# Substitutions in an antibody Fv against a Campylobacter DUF2249 protein

Target, a DUF2249 domain-containing protein from Campylobacter: MDFFTDWQEFDAAGATVKFYKKSQGGVEYIGFDSRKCVPPEPMVNALVALNFVKDETKKVVMVNHKFPMGLIPKIESKFDIAREDLDGDAVKLTISLKPGAVNEGFDTDAKCHG

Starting Fv, numbered sequentially along each chain: VH: EVQLVQSGAEVKKPGASVKVSCKASGYTFTDYIIHWVRQAPGQGLEWIGGIVPSNGATKYRRKFQGRVTMTADTSTSTVYMELSSLRSEDTAVYYCTRFNEELFGQTLDYWGQGTLVTVSS VL: DVQVTQSPSSLSASVGDRVTITCRSSQSLLMLLGINEFSWYLHKPGKAPQLLIYGASSRASGVPDRFSGSGSGTDFTLTISSLQPEDFATYYCLQDLALPLTFGQGTKVEIK

This is the structural model for those sequences.
């Protein structure tokens, strides 16, 4: 199943798969499909995507071969995760910043140049 | 109890292939990833590649691309690593290891006992 | 690729000594959630590698408390507070943030 038909493809630095974006209702969705990745790749791609999510105007759509148990506990204090089960063990997650939360995965210091 | 049991030592000539097995027990085989790591004599640990047993997805280190194939058989809870076009520098102990992504901090938490592959003319 | 540089390559020590081993990563291993994707392993000849420390600082189950890990981001240290006879081995660090998984080159701890 192709989840990003008619989305705009783009390259994201650090990603191991193609990324997609689509704006709807004042929200920009950033999507990627990790079903053919080998861990830790899905987590790397998720974190690349989540670095775009600084407020309620952006959300991440992640398609993965299974529920990412290594990722979700690490982000659920700051992000809401909506889960849709797909065929087999595969999942589609929509990830958004919790109201009032601050995504500071990096220090706010300019030491991280990439 | 989690165990990874590997097939026995192999002696091969240059240009041959070797297929090493790794049988998992004590956990749900399809919930975890298997990576393969080798150590040549006098050298450090080198990652070869990994496989997702639930769907067969694989990734290989670039230097092995085209010579390595990893497969999984969920009915026997066994992964295989086949390395072809063997060279003398492929002489090493080959390990399968379980990648655990459910903990705070990812790990290679359980390792097979290792399989010595010797490539000599 | 993420490079990990380990030092020293070898050291000689006596039972009871404090030993420190360092690793430096070519990029930060500190993830979005404050977790370092970095671990330490012990390896003896003829044995499988053994996980010692995960998340830079957490001891794996059954690992004695004389083993401790510290550091964050790019610089990491393994400390053995009082070396025991069973601790003479080669130690490896591992980054698992990205593929390829990369190990440090190893530190052989030998009896003086």

Every structure and binding effect described here is computed, not measured.

## 1. VL L99R

VL Leu99, in CDR-L3, rests against target Val38, Pro40 and Glu41. What verdict would you give L99R for binding?

Very unfavourable; predicted binding falls sharply. The mutant cannot be placed reliably on the target. A long, charged side chain probably suits the nonpolar valine and proline poorly, despite the nearby glutamate.

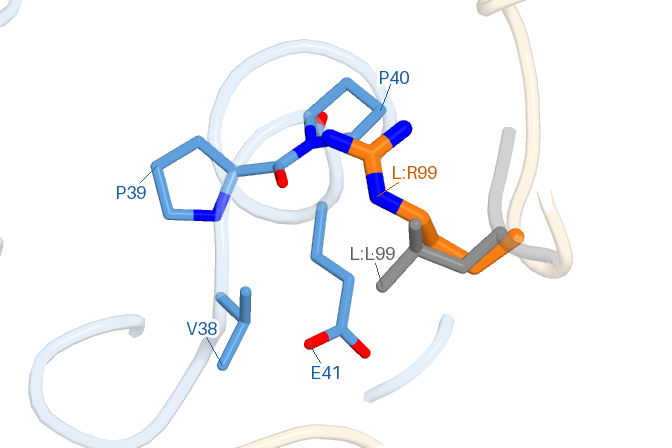
VL L99R laid onto the earlier design's pose, with the old side chain gray, the new one orange and target Val38, Pro39, Pro40 and Glu41 blue. Each close-up shows one of several predicted models, with close polar atoms joined by dashes; the discussion ignores those that don't recur across predictions.

## 2. VH K59I

VH Lys59, in CDR-H2, lies against target Val38 and forms a salt bridge with target Glu41. Does K59I make the association less stable?

Yes, the modelled association becomes far less stable. No dependable binding geometry emerges, but isoleucine cannot pair with a carboxylate, so losing the salt bridge is the likely cause.

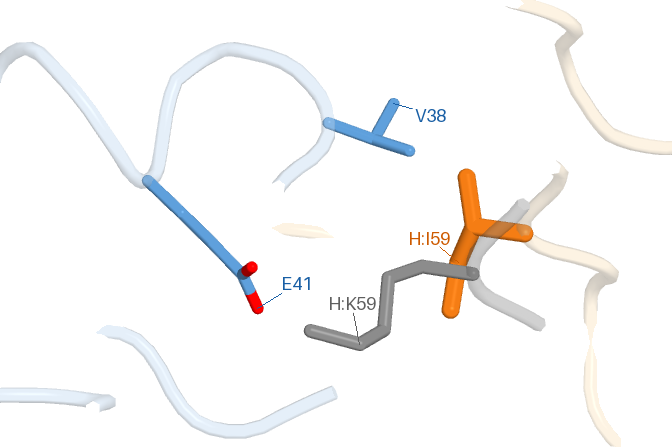
VH K59I beside target Val38 and Glu41.

## 3. VL D96S

VL Asp96, in CDR-L3, only grazes target Pro40. Does D96S reduce affinity?

No, it greatly raises predicted affinity, and this mutant becomes the parent sequence for further substitutions. Serine makes equally little contact, but CDR-H3 now engages target Lys74, through backbone hydrogen bonds from VH Glu101 and Leu103 and packing by VH Phe104. The benefit seems indirect: removing a poorly accommodated charge may let the neighbouring loops settle.

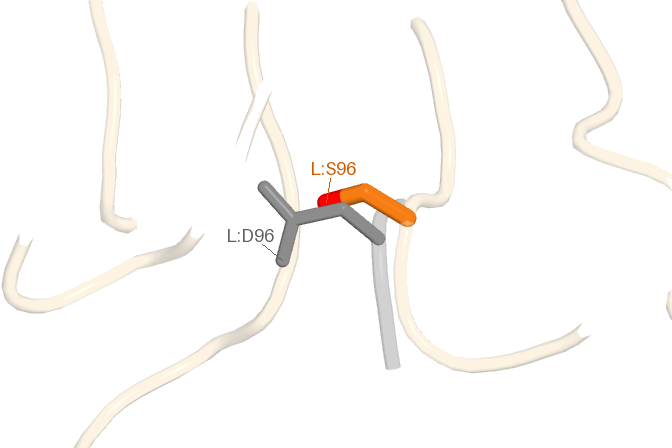
VL D96S, with no target residue close enough to show.

## 4. VH F99R

VH Phe99, in CDR-H3, sits against target Pro39 and Pro40. Is F99R a gain-of-affinity substitution?

No, predicted affinity drops steeply. The mutant's placement is uncertain, so its contacts cannot be read. Aromatic faces fit well against proline rings, and arginine probably replaces that fit with a charge that is costly to bury.

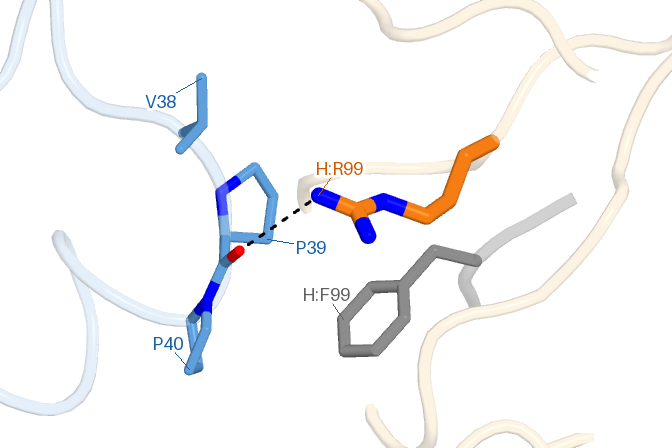
VH F99R beside target Val38, Pro39 and Pro40.

## 5. VL M31K

VL Met31, in CDR-L1, touches target Leu47. How would you judge M31K for binding?

Neutral; predicted binding is about flat, and the parent sequence keeps methionine. Lysine still reaches Leu47, presumably with its hydrocarbon stem. Changes elsewhere may cancel: VL Glu37 gains a salt bridge to target Lys74, while VH Glu101 loses its hydrogen bond to that residue and VL Leu99 leaves target Val38.

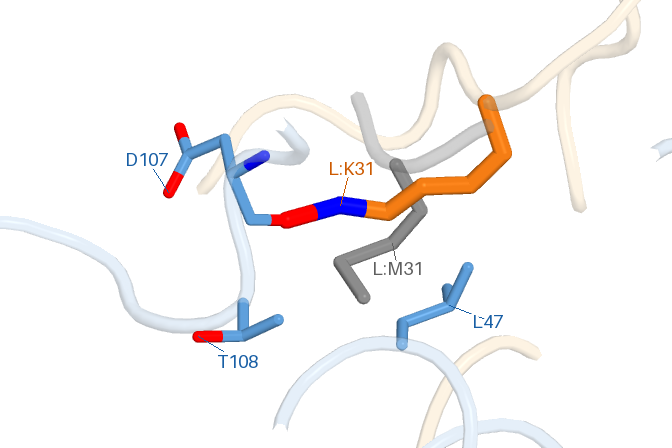
VL M31K beside target Leu47, Asp107 and Thr108.

## 6. VH H35Y

VH His35, in CDR-H1, hydrogen-bonds to the backbone of target Pro39. Does H35Y destabilise the association?

Yes, the complex is predicted to be less stable. Tyrosine keeps the hydrogen bond and VH Ile33 gains contact with target Val38. However, VH Phe99 and VL Leu101 lose target Pro40, and VL Leu99 loses target Val38. The larger ring probably crowds the surrounding packing.

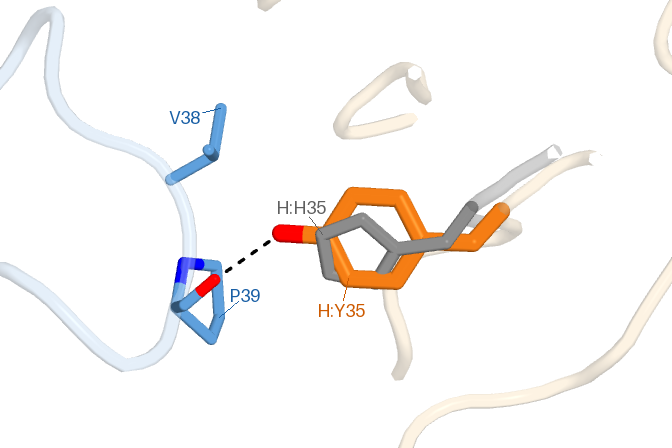
VH H35Y beside target Val38 and Pro39.

## 7. VL E37F

In the parent sequence, VL Glu37 of CDR-L1 just brushes target Met43. Does E37F reduce affinity?

No, it raises predicted affinity, and the substitution joins the parent sequence. Phenylalanine covers target Met43, Val44 and Leu47, and VL Leu97 now meets that valine too. Burying this hydrophobic helix face apparently outweighs the loss of the backbone hydrogen bonds from VH Glu101 and Leu103 to target Lys74.

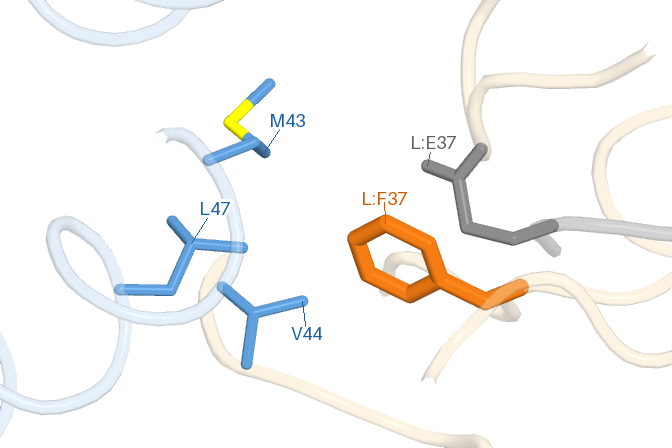
VL E37F beside target Met43, Val44 and Leu47.

## 8. VL F37V

VL Phe37 now spans target Met43, Val44 and Leu47. Does F37V bring a gain in affinity?

No, it greatly reduces computed affinity. Valine makes no lasting contact with the target. Other contacts shift both ways: VL Met31 gains target Met43 and Lys74, for example, while VH Glu101 loses a salt bridge to target Lys66. Being hydrophobic seems insufficient here unless the side chain also reaches the helix.

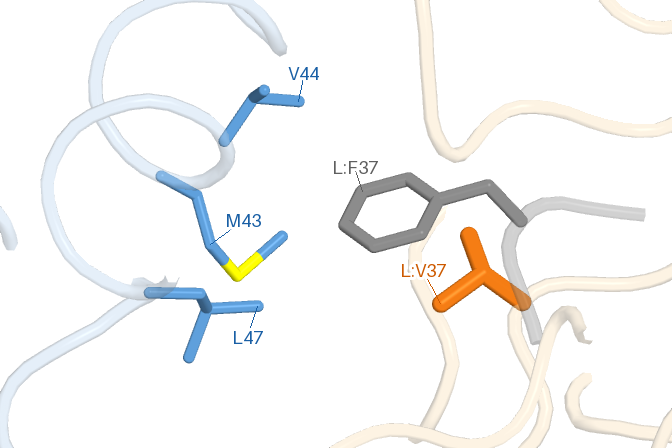
VL F37V with target Met43, Val44 and Leu47.

## 9. VH K59R

VH Lys59 touches target Val38 and pairs with target Glu41. What verdict would you give K59R?

Neutral; predicted binding hardly moves, and lysine stays. Arginine preserves both interactions and adds a hydrogen bond to the backbone of target Lys36, while VL Leu33 loses target Ile75. Set beside the isoleucine mutant, this suggests that positive charge is what matters.

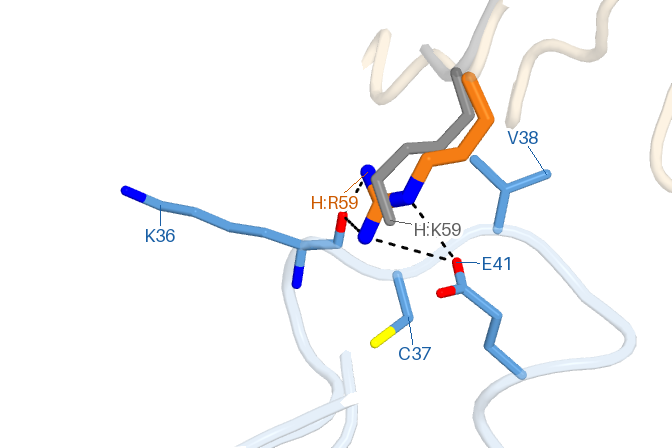
VH K59R beside target Lys36, Cys37, Val38 and Glu41.

## 10. VH L103W

VH Leu103, in CDR-H3, makes only glancing contact with target Lys74. Does L103W make the association less stable?

Yes, computed stability falls. Tryptophan finds no steady partner on the target, and VL Leu33 loses target Leu47. The bulky ring may disturb nearby loops, though the contacts do not show how.

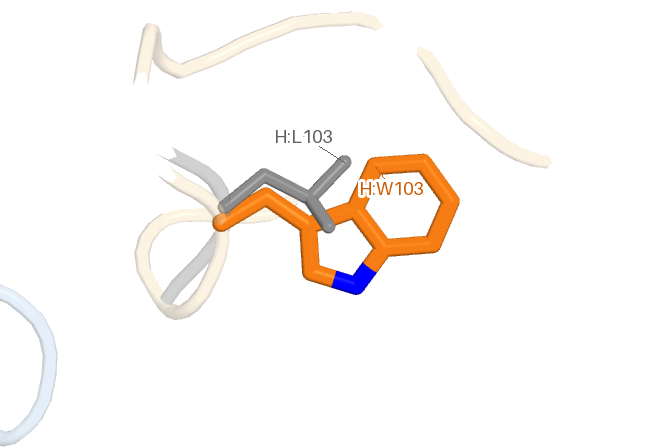
VH L103W, with no target residue near enough to draw.

## 11. VH F104Q

VH Phe104, in CDR-H3, leans on target Lys74. Does F104Q reduce affinity?

No, it leaves predicted affinity about as it is, and the parent sequence stands. Glutamine only skims the lysine, which suggests that the ring's contact contributes little.

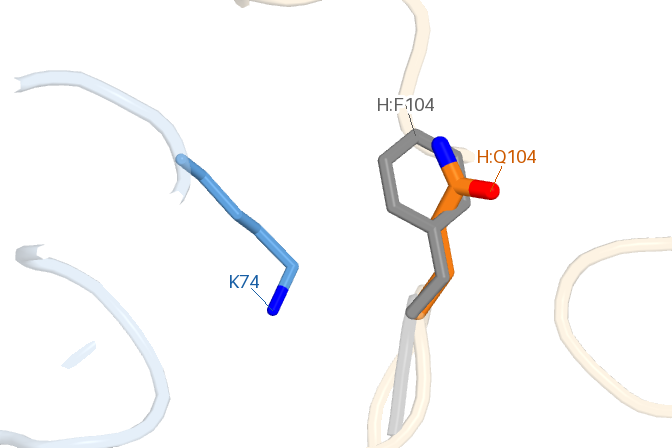
VH F104Q beside target Lys74.

## 12. VL L99V

VL Leu99 contacts target Val38, Pro40 and Glu41. Is L99V a gain-of-affinity substitution?

No, it reduces predicted affinity. Valine scarcely reaches target Pro40 and Glu41 and misses Val38, while VL Leu33 loses target Leu47. Together with the arginine mutant, this points to a need for both nonpolar character and leucine's length.

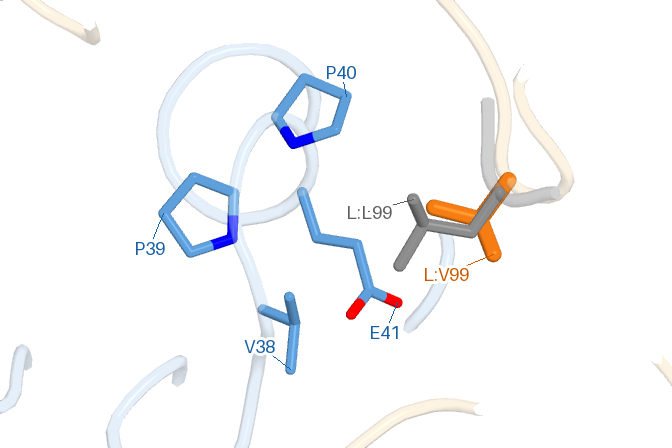
VL L99V beside target Val38, Pro39, Pro40 and Glu41.

## 13. VL S96T

VL Ser96 lies just within reach of target Pro40. How would you rate S96T for binding?

Neutral; modelled binding is essentially level, so serine remains. Threonine makes the same faint contact. Either small, uncharged residue seems acceptable, consistent with aspartate's charge having been the liability.

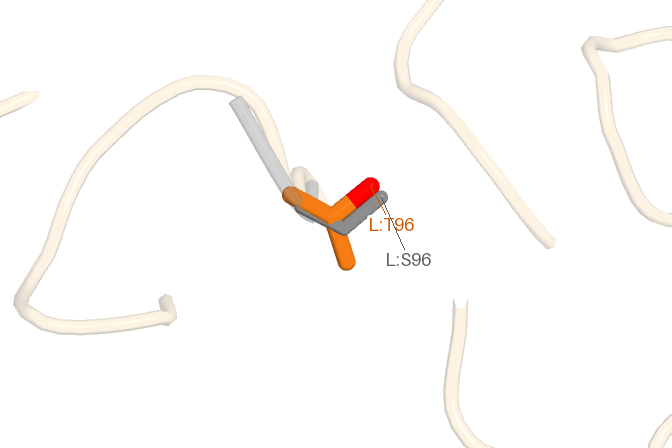
VL S96T, with no target residue close enough to appear.

## 14. VH I33A

VH Ile33, in CDR-H1, rests on target Pro39. Does I33A make the association less stable?

No, the predicted association becomes more stable, and the substitution is kept. Alanine still touches Pro39, and the contacts do not explain the gain. A smaller side chain may simply fit against the target loop with less strain.

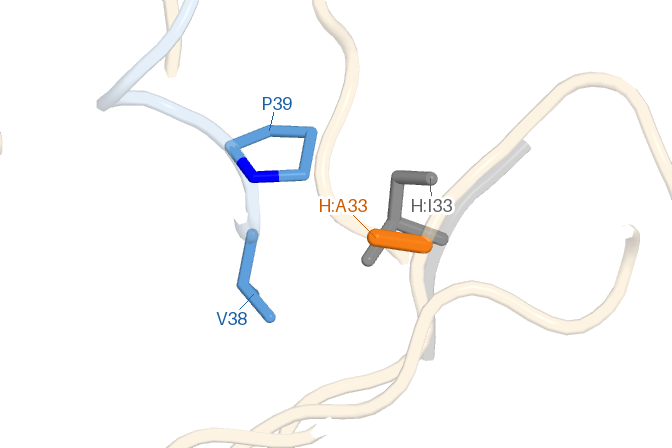
VH I33A beside target Val38 and Pro39.

## The resulting design

The best design overall combines VL D96S, VL E37F and VH I33A, and is predicted to bind far better than the starting Fv, with a confidently modelled interface.

Its sequence: VH: EVQLVQSGAEVKKPGASVKVSCKASGYTFTDYAIHWVRQAPGQGLEWIGGIVPSNGATKYRRKFQGRVTMTADTSTSTVYMELSSLRSEDTAVYYCTRFNEELFGQTLDYWGQGTLVTVSS VL: DVQVTQSPSSLSASVGDRVTITCRSSQSLLMLLGINFFSWYLHKPGKAPQLLIYGASSRASGVPDRFSGSGSGTDFTLTISSLQPEDFATYYCLQSLALPLTFGQGTKVEIK

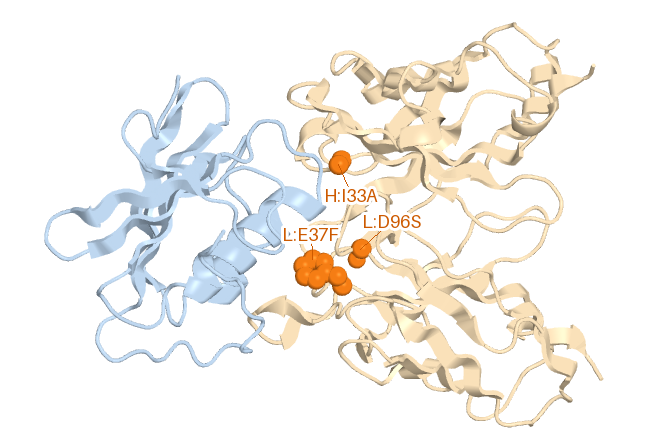
The whole final complex, with the target pale blue, the binder pale orange and the side chains that differ from the start as orange spheres.

## What this target wants from a binder

The predictions favour a close fit around the target stretch from Val38 to Glu41. That means an aromatic ring at VH 99 against the prolines, leucine at VL 99, histidine at VH 35 to hydrogen-bond to the backbone, and lysine or arginine at VH 59 opposite the glutamate. At VH 33, alanine is preferred to isoleucine.

On the target helix bearing Met43, Val44 and Leu47, they favour a large hydrophobic side chain, such as phenylalanine, at VL 37. VL 96 does best small and uncharged, while VL 31 tolerates lysine and VH 104 tolerates glutamine.

The predictions argue against arginine at VH 99 or VL 99, acidic residues at VL 96 or VL 37, and loss of the positive charge at VH 59. They also disfavour shortening VL 37 or VL 99 to valine, and adding bulk at VH 35 or VH 103.